# Interface replacements in an antibody Fv against a Katanobacteria ester cyclase

Target, ester cyclase from Katanobacteria: MEPEKLKGIIRSYIEAINKNDPRALDGFFAPNLRTHTLPTGYPRGTEGLKTLISTYQKAFTNFKLKVDDIITEGDTVVVLWSATGKHTDDFMGARATGSALSIAGCSVYKISRDGKITDHWNFINQLDVLKQLGVDVEELQRMPAFA

Starting Fv, numbered sequentially along each chain: VH: EVQLQQSGPELVKPGASVKMSCKASGYIIMWYEMHWVKQKPGQGLEWIGYINPFYGKIKYNEKFKGKATLTSDKSSSTAYMELSSLTSEDSAVYYCARSSTMSYWGQGTLVTVSA VL: DIVMTQSPATLSVTPGDRVSLSCRASQSVEDALHWYRQKSHESPRLLIKYAEYLESGIPSRFSGSGSGSDFTLSINSVEPEDVGVYYCQNDYNGPTTFGSGTKLEIK

This is the structural model for those sequences.
């Protein structure tokens, strides 16, 4: 598949996330989506990825992803992104703070010949997220539940 | 899809204890605080406390220290509240509510303390 | 403890009216102020979080404003289903506290 077509699929997917409607994500995933970086306790595959997206959207009012760059190699697409929102509900143990969130990260996708996402990785600076949400990083390092 | 299903009504005698449950589904219980709120018939809402299963932190309203005990069981996705040394002042509906903004509420458990 | 004072205690209105409910905190809570509605024989339901952010699924006729110690919940055109008791709640440092409520009636 041409690089511009692969990029187009992922841009459409990011736009679907920004609609803040889980049904807008239907049709982007292969049946056996492999999810490689979901937090402990999340379901695998499509269910888990939708749960992760919903977790962000619920915790952060006006949650928006912005594509900063997209790179392709073969069937692999790498997205450098930034995200903003307001922390208005609990997020992964951090109680709501009312604080503005501004973070950057990287997502990696593999795309099948029929244009479906088959694999997903997501990488963020988790300590920066927790710091912005006012979580005491020293207390987390002492607590077994965080690991 | 988030649901909080509370245990059924309780009729208990003064001086006894009661333990009620709040079973969570549709989300990862470890990521969210669980709050408990008291409402006497025809009256307002009174915050009892919360448990944060991520940190293992429990916080009580001072008025309920010694009266209420909050616990949770991650394997069954259930939060519990025990009320001890019951008096008629403890007759109320008790709600569980998820997260610091209490964005989802259970249906309530009616406790009636009767001699 | 931060005391939350709501006024009026009871508000009787006609469908279609614009109404405002007041909540005052005994000290600043910044924007950590939330609004709930409880219909008769039902659980409370979150309407507005952090003073102004409408919870998902709540009709757009509801809005919130204020910061610090003075907050307002507005309904721009009251509907019969809006009958109930409205509570404000602070989530600022220390114990969480609720206001005494404003009862909204249709008549």

All structures and outcomes described here were computed, with each design judged at its predicted interface, and none was measured.

## Trial 1: heavy N52→L/G56→V/R98→I/T101→E

In CDR-H2, heavy N52 hydrogen-bonded to the target's G93 backbone and heavy G56 grazed its M143. In CDR-H3, heavy R98 formed a salt bridge, and T101 a hydrogen bond, with target D89.

The variant scored far below the parent, the starting Fv, and could not be placed reliably. Removing polar partners while bringing a carboxylate toward D89 was a plausible cause.

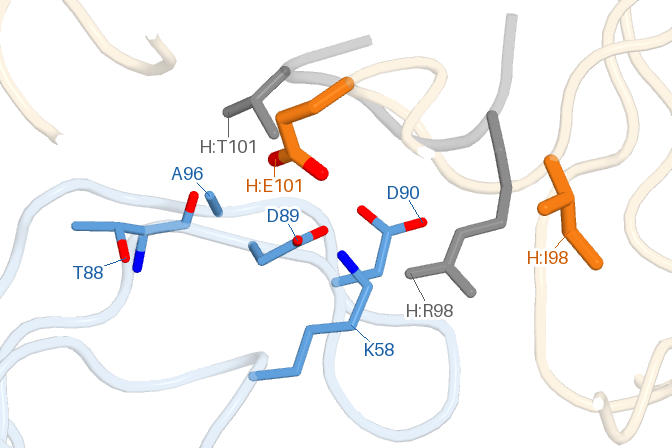
Heavy T101→E/R98→I near target D89 and D90, with old side chains gray, new ones orange and target residues blue. Dashes in these pictures mark polar contacts in a single prediction; the discussion ignores those that don't recur across predictions.

## Trial 2: heavy W31→D, light Y53→F

Heavy W31 (CDR-H1) lay against target Y42 and M92 and shared a backbone hydrogen bond with G93. Light Y53 (CDR-L2) rested on target T61 and K86.

Predicted affinity was higher, and this design became the parent. Heavy D31 kept the M92 and G93 contacts and hydrogen-bonded to Y42, whose hydroxyl suits a carboxylate partner. Light F53 packed as the tyrosine had.

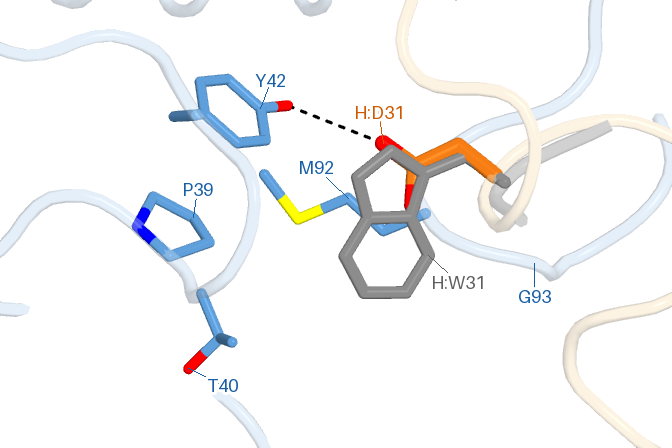
Heavy W31→D beside target Y42, M92 and G93.

## Trial 3: heavy Y32→S/S99→R/Y104→F, light Y50→I

Heavy Y32 and S99 packed against target D90, S99 also hydrogen-bonded to D89, and heavy Y104 brushed target K58. Light Y50 (CDR-L2) covered target T88 and A96–G98, bonding to the A96 backbone.

A large predicted loss followed. Heavy R99 paired with D89, but heavy R98 lost its own salt bridge there. Heavy S32 scarcely reached D90 and light I50 retained only A96, so lost aromatic coverage probably contributed.

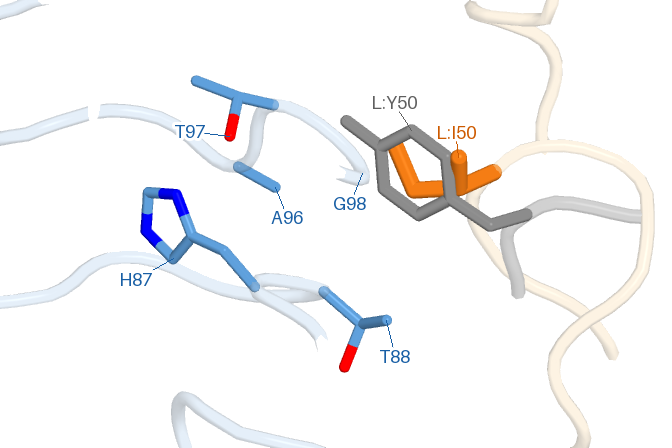
Light Y50→I beside target T88 and A96–G98.

## Trial 4: heavy Y50→H/T101→V, light D31→L/Y50→S

Heavy Y50 skimmed target R95, and heavy T101 hydrogen-bonded to target D89. Light D31 (CDR-L1) formed a salt bridge with target K86, while light Y50 spanned the T88 and A96–G98 patch.

These replacements were predicted to impair binding severely. Heavy V101, lacking a hydroxyl, merely packed on D89. Light L31 made no stable contact, and light S50 kept only T88. Any of these losses could have mattered.

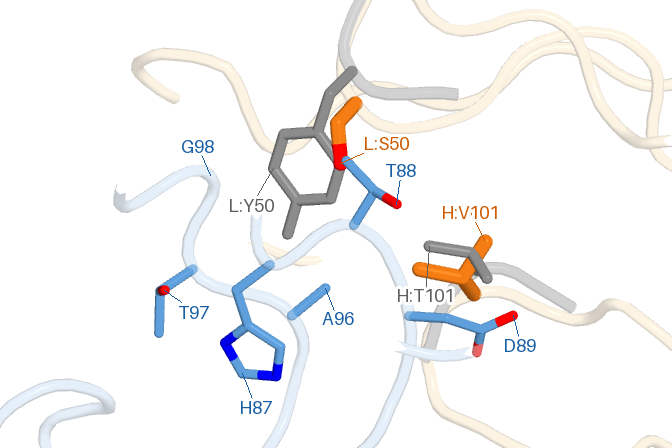
Light Y50→S and heavy T101→V near target T88, D89 and A96.

## Trial 5: light F53→Y

Light F53 lay on target T61 and K86, and this replacement restored the original hydroxyl.

Predicted affinity was essentially unchanged, and the parent was kept. Tyrosine made the same contacts, while light Y50 added a hydrogen bond to target T97's backbone. The gain in trial 2 therefore appeared to come from heavy W31→D.

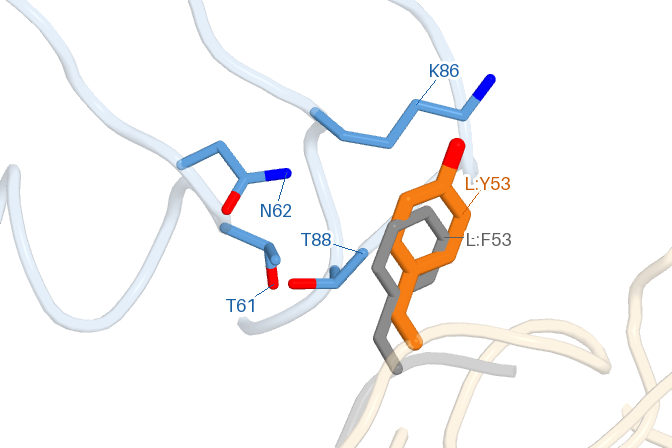
Light F53→Y beside target T61 and K86.

## Trial 6: heavy D31→T/Y50→W/Y55→F, light F53→L

Heavy D31 hydrogen-bonded to target Y42, and heavy Y50 grazed target R95. Heavy Y55 (CDR-H2) packed against target G93, V135, L140 and M143, and light F53 against target T61 and K86.

The combination scored below the parent. Heavy F55 and light L53 stayed packed, but heavy T31 no longer bonded to Y42. The heavy R98 salt bridge and light Y50's bond to target A96 also disappeared, suggesting that lost polar contacts outweighed a new salt bridge between heavy K57 and target E139.

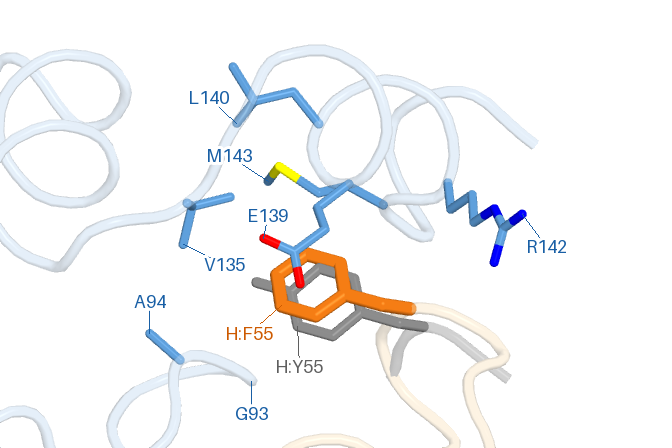
Heavy Y55→F among target G93, V135, E139 and M143.

## Trial 7: heavy S100→T/S103→G/Y104→R, light E55→D

Heavy S100 hydrogen-bonded to target D90 and the A96 backbone, and heavy S103 to target D89. Target K58 was lightly touched by heavy Y104 and formed a salt bridge with light E55.

Predicted affinity was much lower. Heavy T100 preserved the serine's bonds, but the other new residues made no lasting contact. Heavy R98 and T101 also released D89, so the loss probably reflected the unravelling of that network.

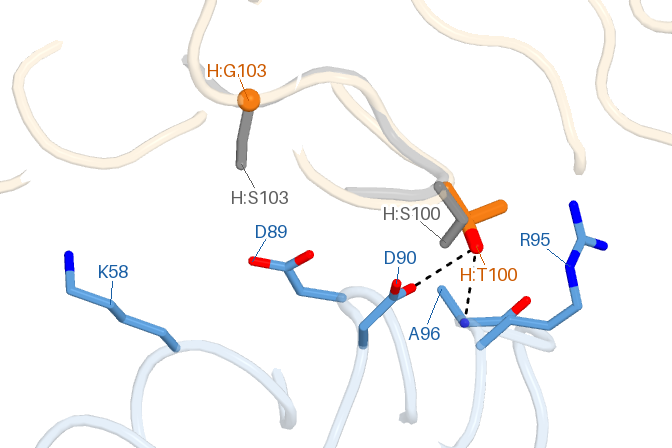
Heavy S100→T/S103→G near target D89, D90 and A96.

## Trial 8: heavy F54→M

Heavy F54, in CDR-H2, packed against M92 and G93 in a target loop.

Methionine gave a predicted gain and was carried forward. It kept G93 and reached target M143 in place of M92. A flexible hydrophobic chain may have fitted this methionine-rich surface better than a rigid ring.

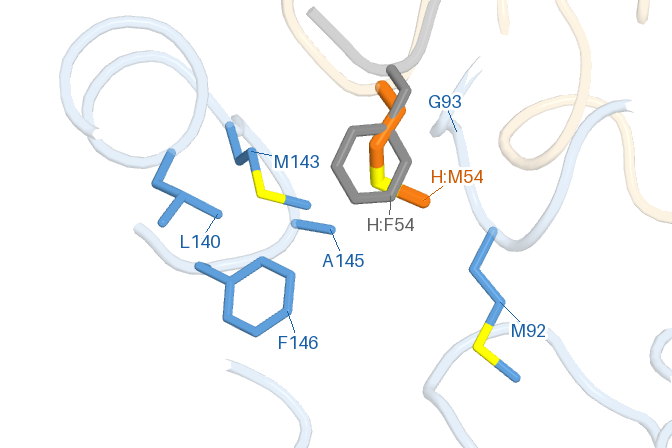
Heavy F54→M among target M92, G93 and M143.

## Trial 9: heavy D31→E/S99→N/T101→Y, light F53→I

Heavy D31 bonded to target Y42, heavy S99 and T101 bonded to target D89, and light F53 covered target T61 and K86.

The design scored well below the parent. Heavy E31 and Y101 kept their hydrogen bonds, but the pose shifted, heavy N99 bonded to target D90 instead, and light I53 lost contact. The larger CDR-H3 side chains may have displaced the Fv.

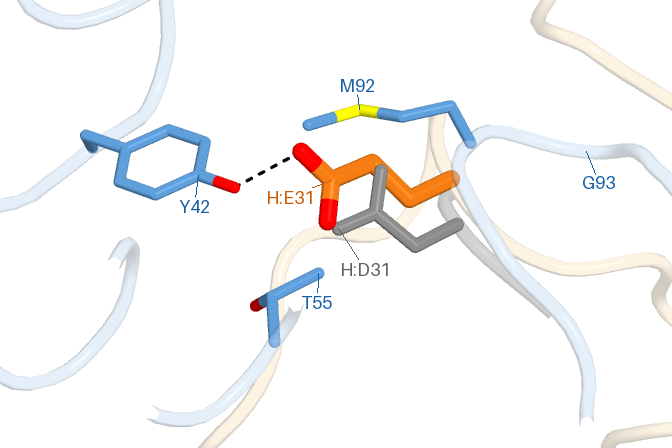
Heavy D31→E beside target Y42, M92 and G93.

## Trial 10: heavy E33→T/Y55→F/T101→S/Y104→E

Heavy E33 (CDR-H1) formed a salt bridge with target R95, but its backbone bond to target D90 held two carboxylates close together. Heavy Y55 packed on target G93, V135, E139 and M143. Heavy T101 bonded to target D89, and heavy Y104 barely met target K58.

The set was predicted to improve binding and became the parent. Heavy T33 gave up the salt bridge but replaced the repulsion with a side-chain hydrogen bond to D90. Heavy S101 added a backbone bond to D89, while F55 and E104 contacted what their predecessors had. Charge relief was a plausible explanation, although E33→T was never tested alone.

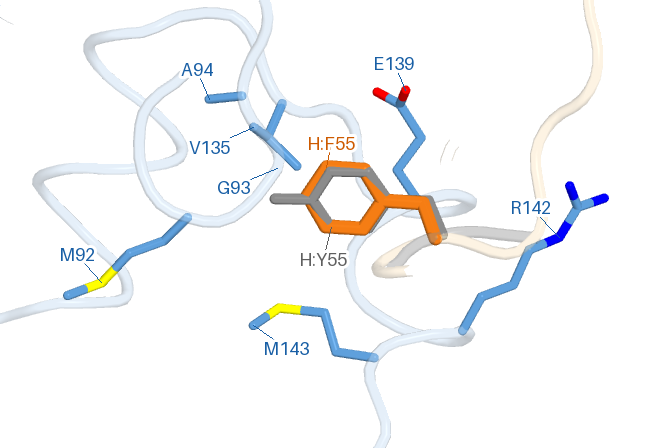
Heavy Y55→F beside target G93, V135, E139 and M143.

## Trial 11: heavy N52→Y

The small amide of heavy N52 hydrogen-bonded to the backbone of target G93.

Tyrosine lowered predicted affinity. It made broader contacts, across target D90 and G93–R95, but heavy D31 lost its hold on target M92 and G93, and heavy I28 left target T51. The ring apparently gained its place at the expense of CDR-H1.

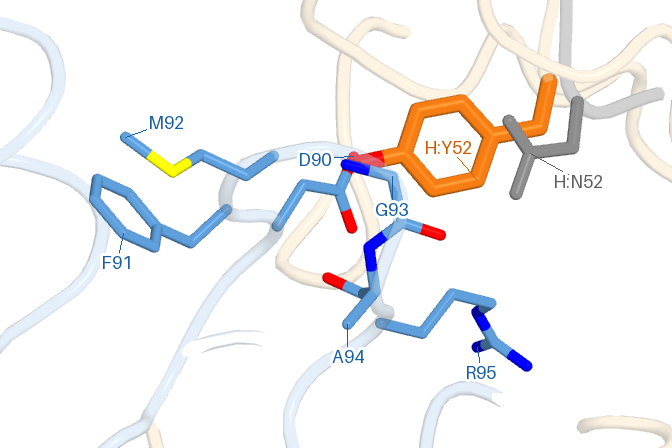
Heavy N52→Y against target D90 and G93–R95.

## Trial 12: heavy S99→D/S100→N/S101→R, light Y50→L

Heavy S99, S100 and S101 hydrogen-bonded to target D89, with S100 also engaging D90 and A96. Light Y50 packed on target K86, T88, A96 and G98.

The predicted loss was large, and no dependable binding pose emerged. Bulkier residues, including an aspartate facing D89, probably could not reproduce the serines' close fit, though the missing light-chain ring may also have counted.

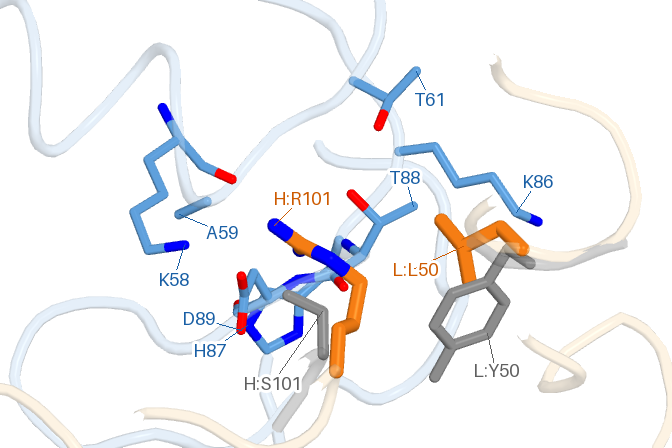
Light Y50→L and heavy S101→R, laid onto the parent's pose, near target K86, T88 and D89.

## Trial 13: heavy I28→T/S100→A

Heavy I28 (CDR-H1) packed against target Y42 and T51. Heavy S100 bonded to target D89 and D90 through its backbone, and to D90 and A96 through its hydroxyl.

This pair scored far below the parent. Heavy A100 retained only the backbone bonds, and heavy T28 only Y42. The missing hydroxyl was a likely cause, but could not be separated from the reduced packing.

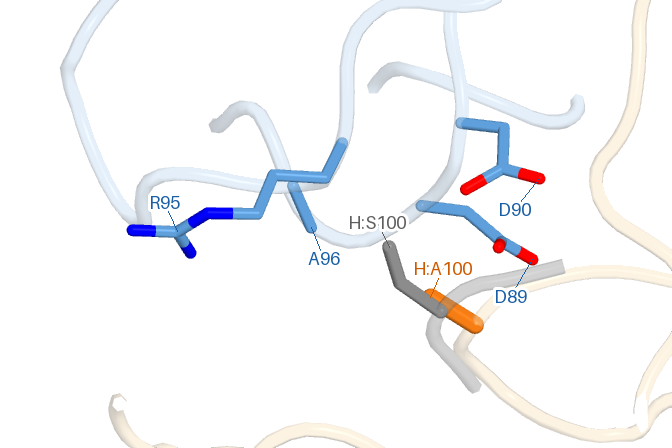
Heavy S100→A beside target D89, D90 and A96.

## Trial 14: heavy G56→R/R98→S/S103→P, light D91→I

Heavy G56 had no regular partner. Heavy R98 now lay against target K58 despite their like charges, and heavy S103 hydrogen-bonded to that lysine. Light D91 (CDR-L3) formed a salt bridge with target R95.

Predicted affinity fell steeply. The K58 contacts and the salt bridge vanished, heavy S100 lost its bond to target A96, and heavy R56 only brushed target R142 and P144. Proline may also have distorted CDR-H3.

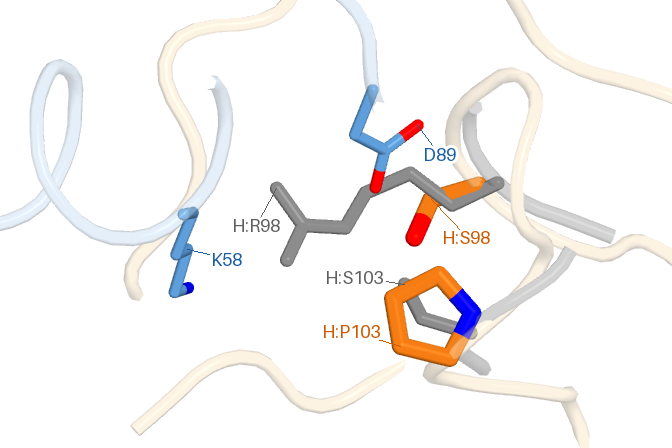
Heavy S103→P/R98→S near target K58 and D89.

## Trial 15: light F53→Y

In the current parent, light F53 still rested on target T61 and K86.

The variant scored level with the parent and was not adopted. Packing was unchanged, again suggesting that the hydroxyl was dispensable.

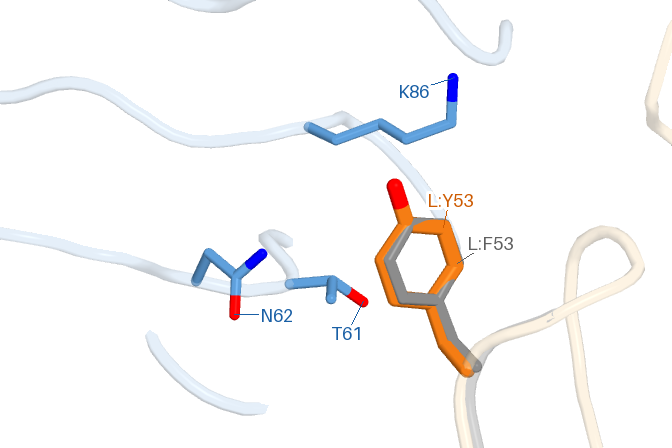
Light F53→Y near target T61, N62 and K86.

## Trial 16: heavy Y50→N

Heavy Y50 (CDR-H2) packed against target R95.

Predicted affinity held steady, and tyrosine was retained. Heavy N50 did not engage the target, and heavy T33 also left R95, implying that this packing contributed little.

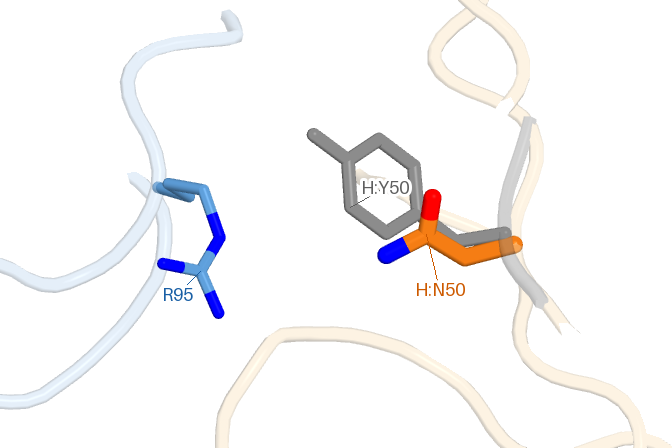
Heavy Y50→N beside target R95.

## Trial 17: heavy S101→T

Heavy S101 bonded to target D89 through both backbone and hydroxyl.

The result was a near tie, leaving the parent in place. Threonine kept those bonds and added packing on D89, while light K49, a framework residue, lost its contacts with target K58 and T88. Either small hydroxyl residue seemed adequate, so T101→S probably did not drive the gain in trial 10.

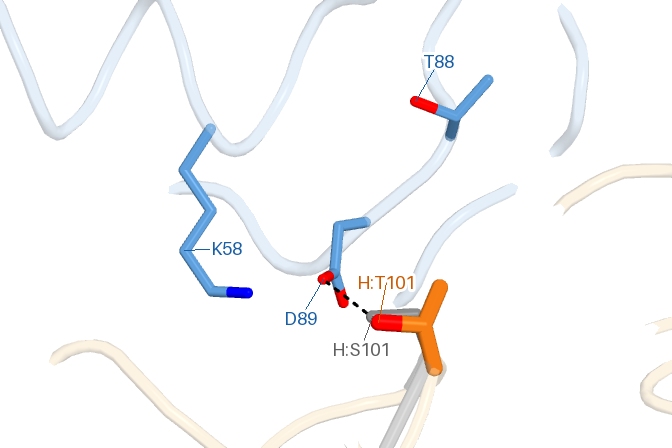
Heavy S101→T near target K58, T88 and D89.

## The final design and the target's preferences

The best design was that of trial 10, carrying heavy W31→D/E33→T/F54→M/Y55→F/T101→S/Y104→E and light Y53→F. It scored far above the starting Fv, and its interface was predicted with confidence.

Final Fv: VH: EVQLQQSGPELVKPGASVKMSCKASGYIIMDYTMHWVKQKPGQGLEWIGYINPMFGKIKYNEKFKGKATLTSDKSSSTAYMELSSLTSEDSAVYYCARSSSMSEWGQGTLVTVSA VL: DIVMTQSPATLSVTPGDRVSLSCRASQSVEDALHWYRQKSHESPRLLIKYAEFLESGIPSRFSGSGSGSDFTLSINSVEPEDVGVYYCQNDYNGPTTFGSGTKLEIK

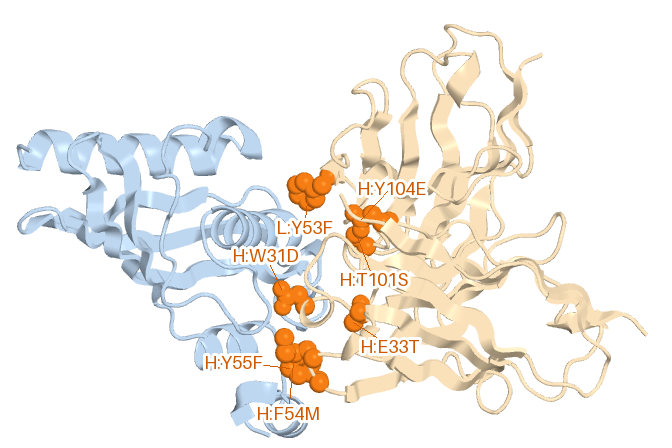
The final complex, with the target pale blue, the Fv pale orange and side chains differing from the start as orange spheres.

The predictions favored small hydroxyl residues around target D89 and D90: threonine at heavy 33, serine at heavy 99 and 100, and serine or threonine at heavy 101. Along the target's M92–G93 loop, they favored aspartate at heavy 31 to bond with Y42, a compact asparagine at heavy 52, and methionine at heavy 54 reaching M143, with an aromatic ring at heavy 55 on V135.

On the light chain, the best-scoring designs kept Y50 over target T88 and A96, either phenylalanine or tyrosine at 53, and aspartates at 31 and 91 opposite target K86 and R95. Heavy 50 tolerated the loss of its ring.

The predictions disfavored bulk at heavy 52 and, on the evidence of combined replacements only, acidic or large residues crowding D89 and D90, removal of CDR-H3 hydroxyls, and loss of the light Y50 ring. Added contacts did not pay when they came at the cost of the existing hydrogen-bond network.